The target is Toxin, from Aurantimonas sp. 22II-16-19i, in a sequence that may be one domain of the protein: MKIAWSDEKDAILKQQYGFGFDRVVVALSAERLLDERAHPNRVRYPHQYQWIVEIDGYAWVVPFVRRADGVFFKTMYPSRKATKHYLESRK
The starting design is a nanobody, and both chains are numbered sequentially from their first residue: QVQLVESGGGLVQAGGSLRLSCAASGRITAIYRMGWFRQAPGKEREFVAAIGSIFGKTYYADSVKGRFTISRDNAKNTVYLQMNSLKPEDTAVYYCAALYAYRKDLTEEAVAYWGQGTQVTVSS
Every structure and every binding outcome below is computed by a model; none has been measured in a lab.

The first mutant carries K57G, in CDR2. The binder's Lys57 makes only slight contact with the target's Glu31. The edit is strongly disfavored by the calculation, and the baseline stays as it is. The model finds no dependable placement for the mutant, so there are no new contacts to read. One likely reason is that glycine removes a positive charge near an acidic target residue.

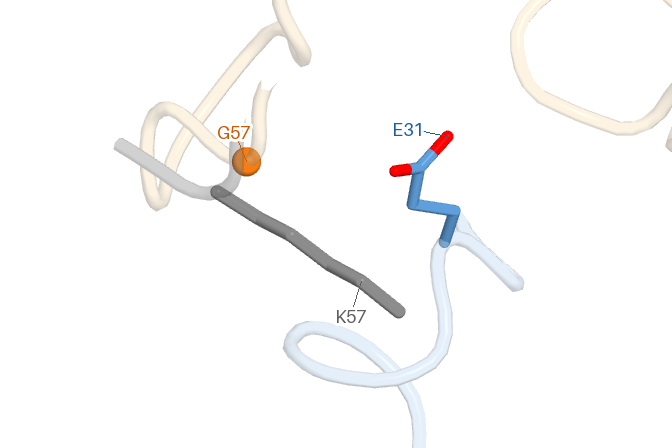
K57G in close-up, with the old side chain gray, the new one orange and the target's Glu31 blue. Dashes in these pictures mark polar contacts in a single prediction; the discussion ignores those that don't recur across predictions.

Next comes Y102Q, in CDR3. The binder's Tyr102 packs against the target's Leu34 and Arg90, while its backbone hydrogen-bonds to the target's Arg32. The mutant scores below the baseline, which is kept. Gln102 has no reliably modelled position, so the contacts don't explain the drop.

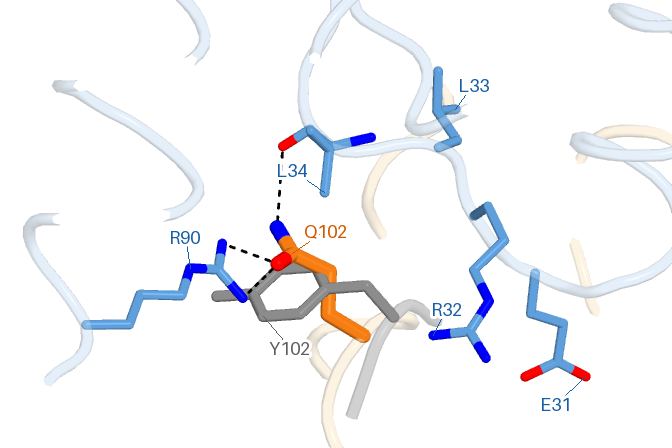
Y102Q beside the target's Glu31, Arg32, Leu33, Leu34 and Arg90.

Y59N returns to CDR2, where the binder's Tyr59 hydrogen-bonds to the target's Glu31. Predicted binding is much weaker with asparagine, and the edit is dropped. The complex is no longer placed with any certainty. Asparagine is polar too, but it is much smaller than tyrosine and may not keep the contact with Glu31.

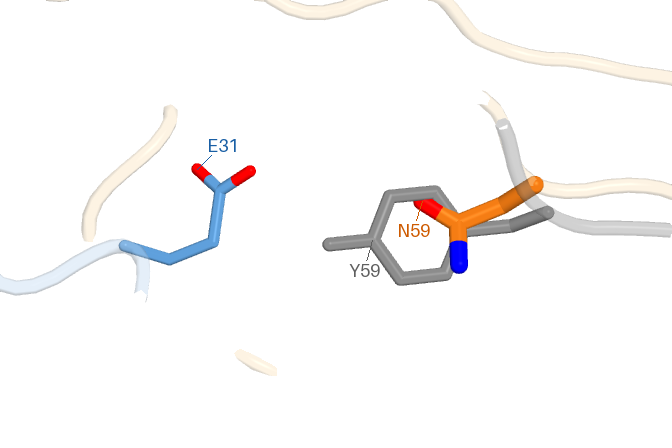
Y59N and the target's Glu31.

F55W swaps one aromatic side chain for a larger one. In CDR2, the binder's Phe55 packs on the target's Leu28 and Ser29. The swap is computed to be highly unfavorable, so phenylalanine stays. The model gives no trustworthy arrangement for Trp55. The extra bulk is the likeliest problem, since the aromatic character is kept.

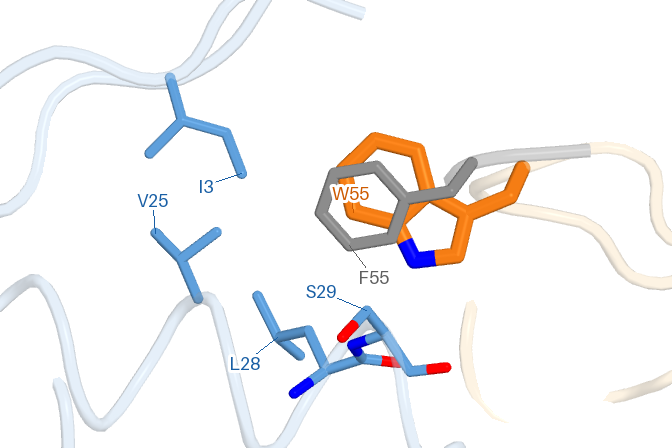
F55W near the target's Ile3, Val25, Leu28 and Ser29.

I31L is a subtle edit in CDR1. The binder's Ile31 packs on the target's Leu33 and Asp35. The edit is predicted to be neutral, and the baseline is unchanged. Leu31 rests on the same two residues, as might be expected of a side chain with the same size and greasiness.

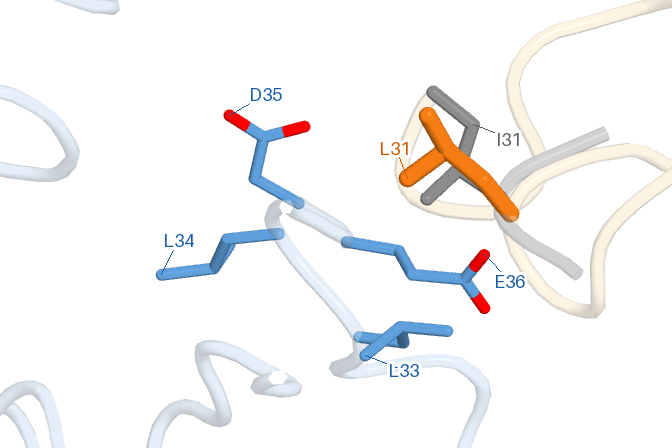
I31L facing the target's Leu33, Leu34, Asp35 and Glu36.

I31H puts a polar ring at the same CDR1 position, in place of the isoleucine that lies against the target's Leu33 and Asp35. This mutant scores far below the baseline and is set aside. His31 has no settled pose. A more polar side chain probably suits the greasy contact with Leu33 less well.

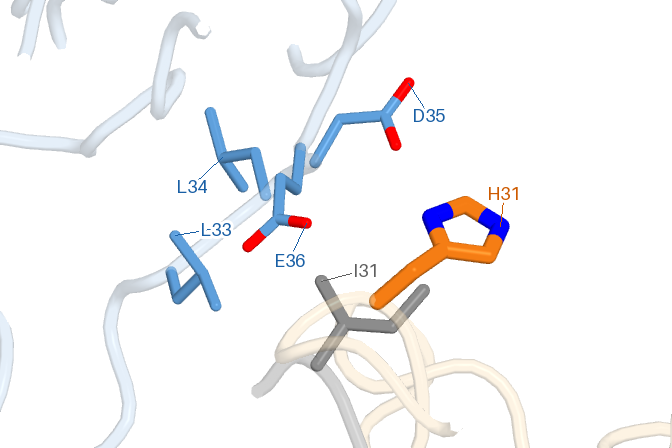
I31H with the target's Leu33, Leu34, Asp35 and Glu36.

Y102S cuts the CDR3 tyrosine down to a very small polar side chain, putting at stake its packing on the target's Leu34 and Arg90. The calculation sees essentially no change, and the baseline keeps its tyrosine. Ser102 makes only marginal contact with the target's Glu31, Leu33 and Arg90. Tyrosine's bulk therefore seems to add little in this version of the design, and losing the ring cannot by itself account for the poorer result with glutamine.

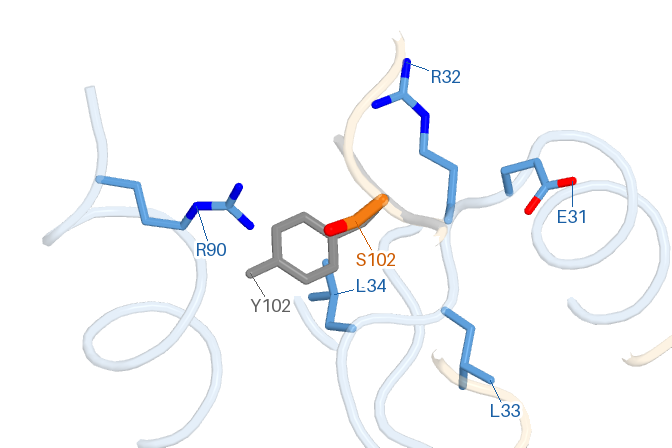
Y102S near the target's Glu31, Arg32, Leu33, Leu34 and Arg90.

I31W tries a much larger side chain where the binder's Ile31 packs on the target's Leu33 and Asp35. The edit is predicted to be strongly deleterious, and isoleucine remains. The model cannot place Trp31 with any assurance. Tryptophan is probably too big for a spot that accepts isoleucine and leucine equally well.

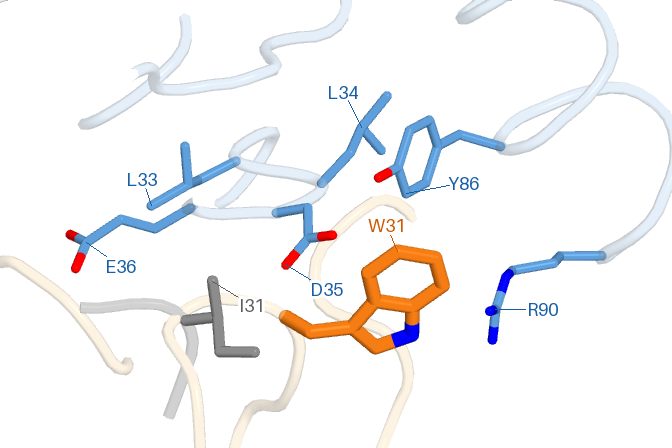
I31W among the target's Leu33, Leu34, Asp35, Glu36, Tyr86 and Arg90.

R33K, in CDR1, trades one positively charged side chain for another. The binder's Arg33 only grazes the target's Glu31. The edit is favored by the calculation, so Lys33 joins the baseline. It now forms a salt bridge with Glu31, a natural pairing of opposite charges. There is a possible cost elsewhere, as the binder's Lys104 comes close to the target's Arg32, which has the same charge.

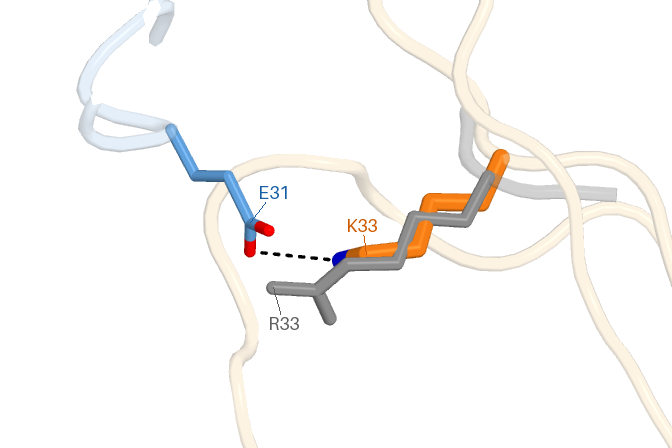
R33K and the target's Glu31.

With Lys33 in place, F55G removes the whole side chain of Phe55, which in this baseline packs on the target's Ile3, Leu28 and Ser29. Predicted binding is far weaker, and Phe55 is retained. No credible pose emerges for the mutant. Glycine has no side chain to fill the space, so the loss of packing is a reasonable explanation.

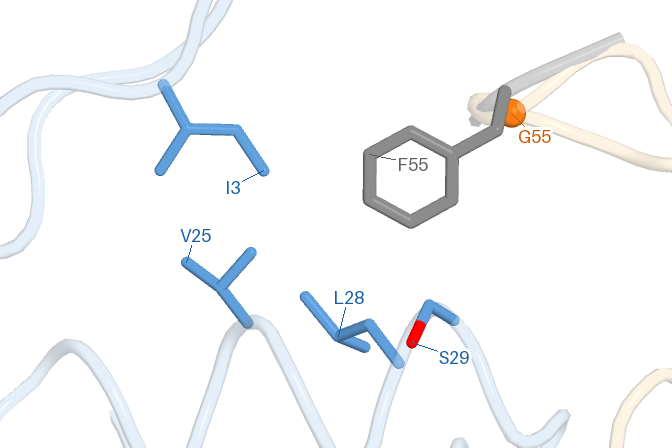
F55G, laid onto the earlier design's pose, by the target's Ile3, Val25, Leu28 and Ser29.

I31A shrinks the CDR1 side chain that packs on the target's Leu33, Asp35 and Glu36. The edit is computed to be favorable, and the baseline now carries both Lys33 and Ala31. Alanine still touches Leu33 and Asp35 but gives up Glu36. Elsewhere, the binder's Arg27 is no longer close to the like-charged Arg66 of the target. A small, nonpolar side chain may simply fit better here, in keeping with the poor result for tryptophan.

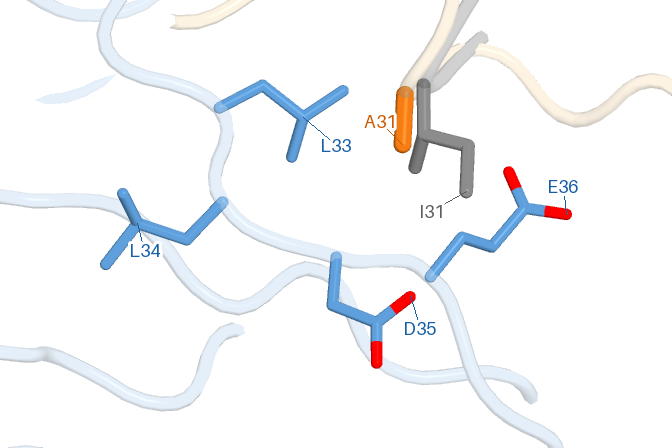
I31A near the target's Leu33, Leu34, Asp35 and Glu36.

F55L asks whether a greasy side chain without a ring can replace Phe55 on the target's Ile3, Leu28 and Ser29. The mutant falls far below the baseline, and the edit is not kept. Again the model offers no dependable pose. Leucine is smaller and lacks the flat aromatic face, so it probably fills this patch less well.

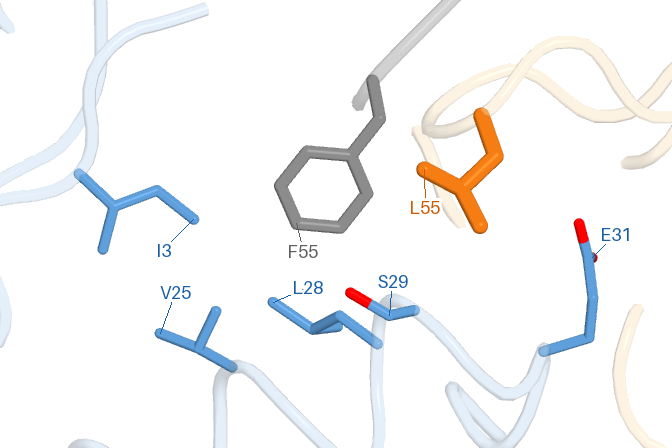
F55L by the target's Ile3, Val25, Leu28, Ser29 and Glu31.

Y59F takes away only a hydroxyl group. The binder's Tyr59 both hydrogen-bonds to the target's Glu31 and packs on it. The edit is disfavored by the calculation, and tyrosine stays. Phe59 keeps just a faint contact with Glu31, while the binder's Arg27 moves onto the target's Tyr49 and back near the like-charged Arg66. The lost hydrogen bond is the simplest explanation, since the ring is still there.

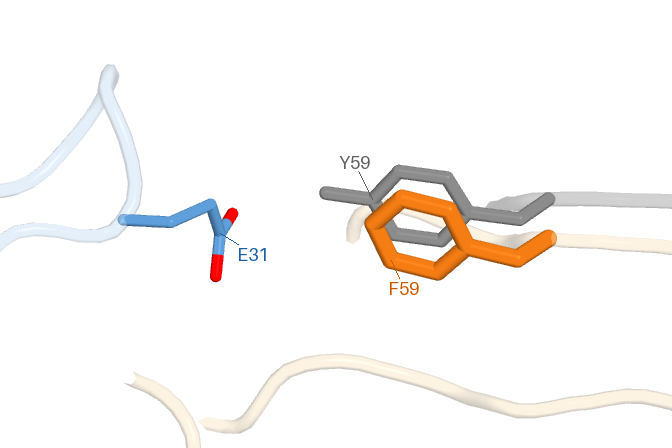
Y59F and the target's Glu31.

A112D introduces a negative charge late in CDR3, at a position where the binder's Ala112 has no lasting contact with the target. Predicted binding is stronger, and Asp112 joins Lys33 and Ala31 in the baseline. Asp112 does not touch the target either. Around it, the binder's Tyr100 gains packing on the target's Leu34 and a hydrogen bond to that residue's backbone. Tyr102 shifts from Arg90 to Arg32, and Ala31 loses its contact with Asp35. The effect may be indirect, but these contacts don't show how the aspartate causes it.

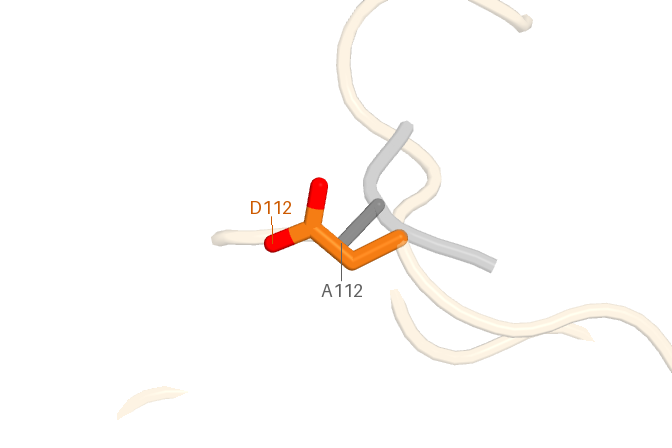
A112D, with no target residue close enough to be drawn.

Y100D replaces the CDR3 tyrosine that packs on the target's Leu34 and hydrogen-bonds to its backbone. The mutant scores below the baseline, which is kept. Asp100 gains a salt bridge with the target's Arg90, but both Leu34 contacts go. Elsewhere, the binder's Lys104 loses its contacts with Glu31, and Ile54 loses a backbone hydrogen bond with Met1. The new charge pair apparently doesn't make up for these losses.

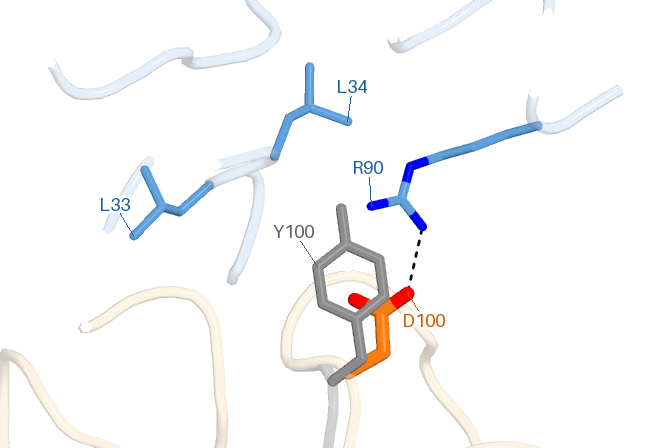
Y100D near the target's Leu33, Leu34 and Arg90.

Y102L revisits Tyr102, which in the current baseline packs on the target's Arg32, Leu34 and Glu54 and hydrogen-bonds to Glu54. The edit is predicted to be severely deleterious, and tyrosine is retained. Leu102 keeps only the packing on Leu34. The binder's Ala30, Ile54 and Lys104 also lose contacts, with Trp51, Met1 and Glu31 respectively. Leucine is greasy enough for Leu34 but has no polar group for Glu54.

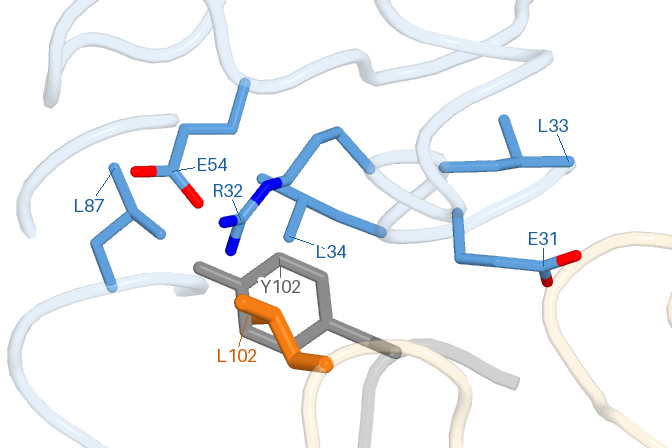
Y102L with the target's Glu31, Arg32, Leu33, Leu34, Glu54 and Leu87.

Y100S keeps a hydroxyl but discards the ring of Tyr100, the residue that packs on the target's Leu34 and hydrogen-bonds to its backbone. The calculation puts this mutant far below the baseline, and the edit goes no further. Ser100 has no steady target contact. The binder's Tyr102 moves from Arg32 to Tyr86, and Ile54 swaps its contacts with Met1 for packing on Leu33. Serine is probably too small to hold the Leu34 contact.

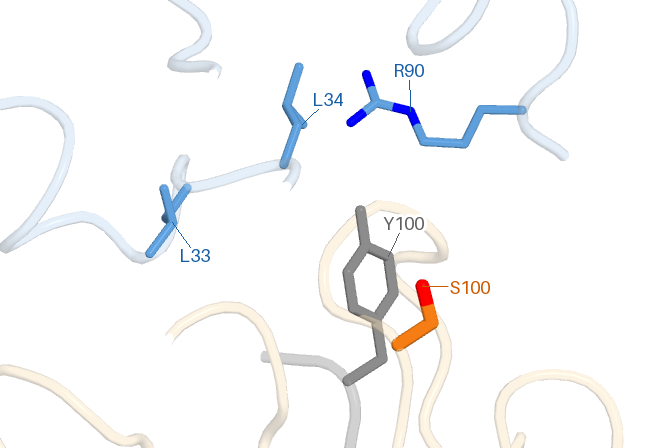
Y100S near the target's Leu33, Leu34 and Arg90.

Y100E offers a longer acidic side chain in place of the same tyrosine and its two Leu34 contacts. It is computed to be very unfavorable, so Tyr100 stays. Glu100 makes no lasting contact with the target, not even the salt bridge to Arg90 seen with aspartate. The binder's Lys104 again loses Glu31, and Ile54 its backbone hydrogen bond with Met1. A charged side chain is likely a poor replacement for tyrosine's packing on Leu34.

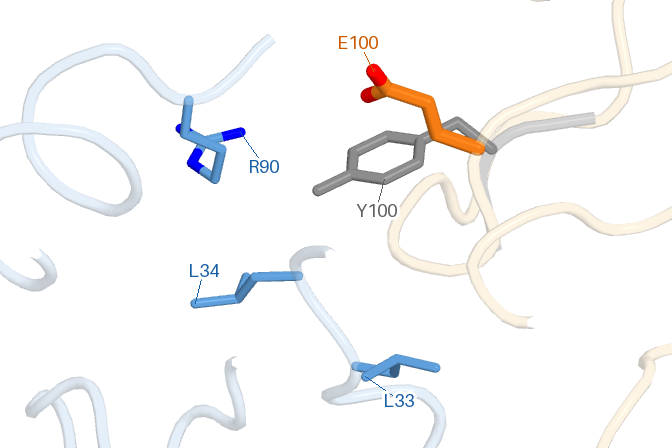
Y100E by the target's Leu33, Leu34 and Arg90.

Y102H keeps a ring, though a smaller one, where Tyr102 packs on the target's Arg32, Leu34 and Glu54 and hydrogen-bonds to Glu54. Predicted binding is much weaker, and the baseline is unchanged. His102 holds on to Leu34 alone, and the binder's Lys104 and Ile54 lose contacts with Glu31 and Met1. An aromatic ring by itself seems not to be enough; tyrosine's size and hydroxyl may both matter.

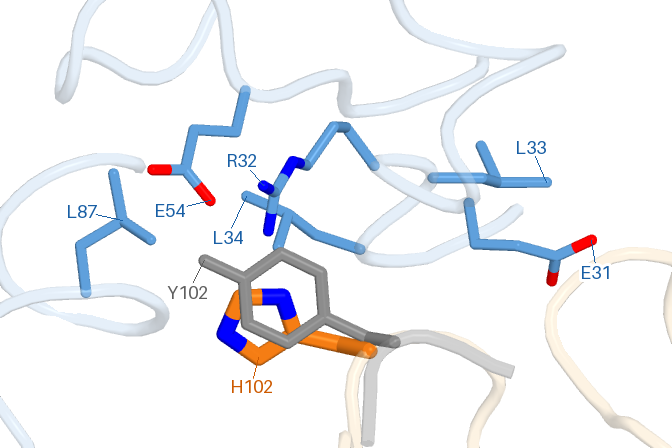
Y102H near the target's Glu31, Arg32, Leu33, Leu34, Glu54 and Leu87.

The overall best design combines R33K, I31A and A112D, and scores far above the start: QVQLVESGGGLVQAGGSLRLSCAASGRITAAYKMGWFRQAPGKEREFVAAIGSIFGKTYYADSVKGRFTISRDNAKNTVYLQMNSLKPEDTAVYYCAALYAYRKDLTEEAVDYWGQGTQVTVSS

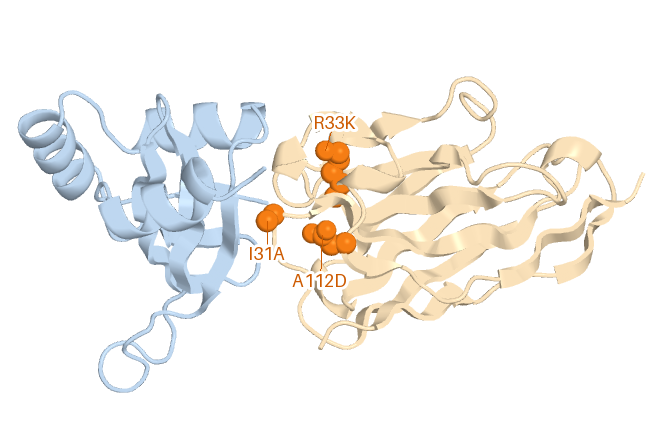
The whole complex, with the target pale blue, the binder pale orange and the side chains changed from the start as orange spheres.

What the predictions favor is a binder that meets the target's acidic Glu31 with the right partners: a lysine at 33 for a salt bridge and a tyrosine at 59 for a hydrogen bond. Losing the hydroxyl at 59 costs predicted binding, and asparagine does worse still. Lys57 is also worth keeping, though only glycine was tried there and the contact it removes is slight.

Position 55 calls for phenylalanine against Ile3, Leu28 and Ser29, as tryptophan, leucine and glycine all fare far worse. Position 31 wants something small and nonpolar beside Leu33: alanine is preferred, isoleucine and leucine are equivalent, and histidine and tryptophan are best avoided.

In CDR3, tyrosine at 100 suits Leu34, and serine, aspartate and glutamate do not replace it, even when aspartate finds Arg90. The lesson at 102 depends on context. In the starting design serine matches tyrosine while glutamine is worse, but once Tyr102 also engages Glu54, leucine and histidine are both heavily disfavored. Aspartate at 112 helps in the calculation without touching the target, so it is a useful result but not yet a rule about contacts.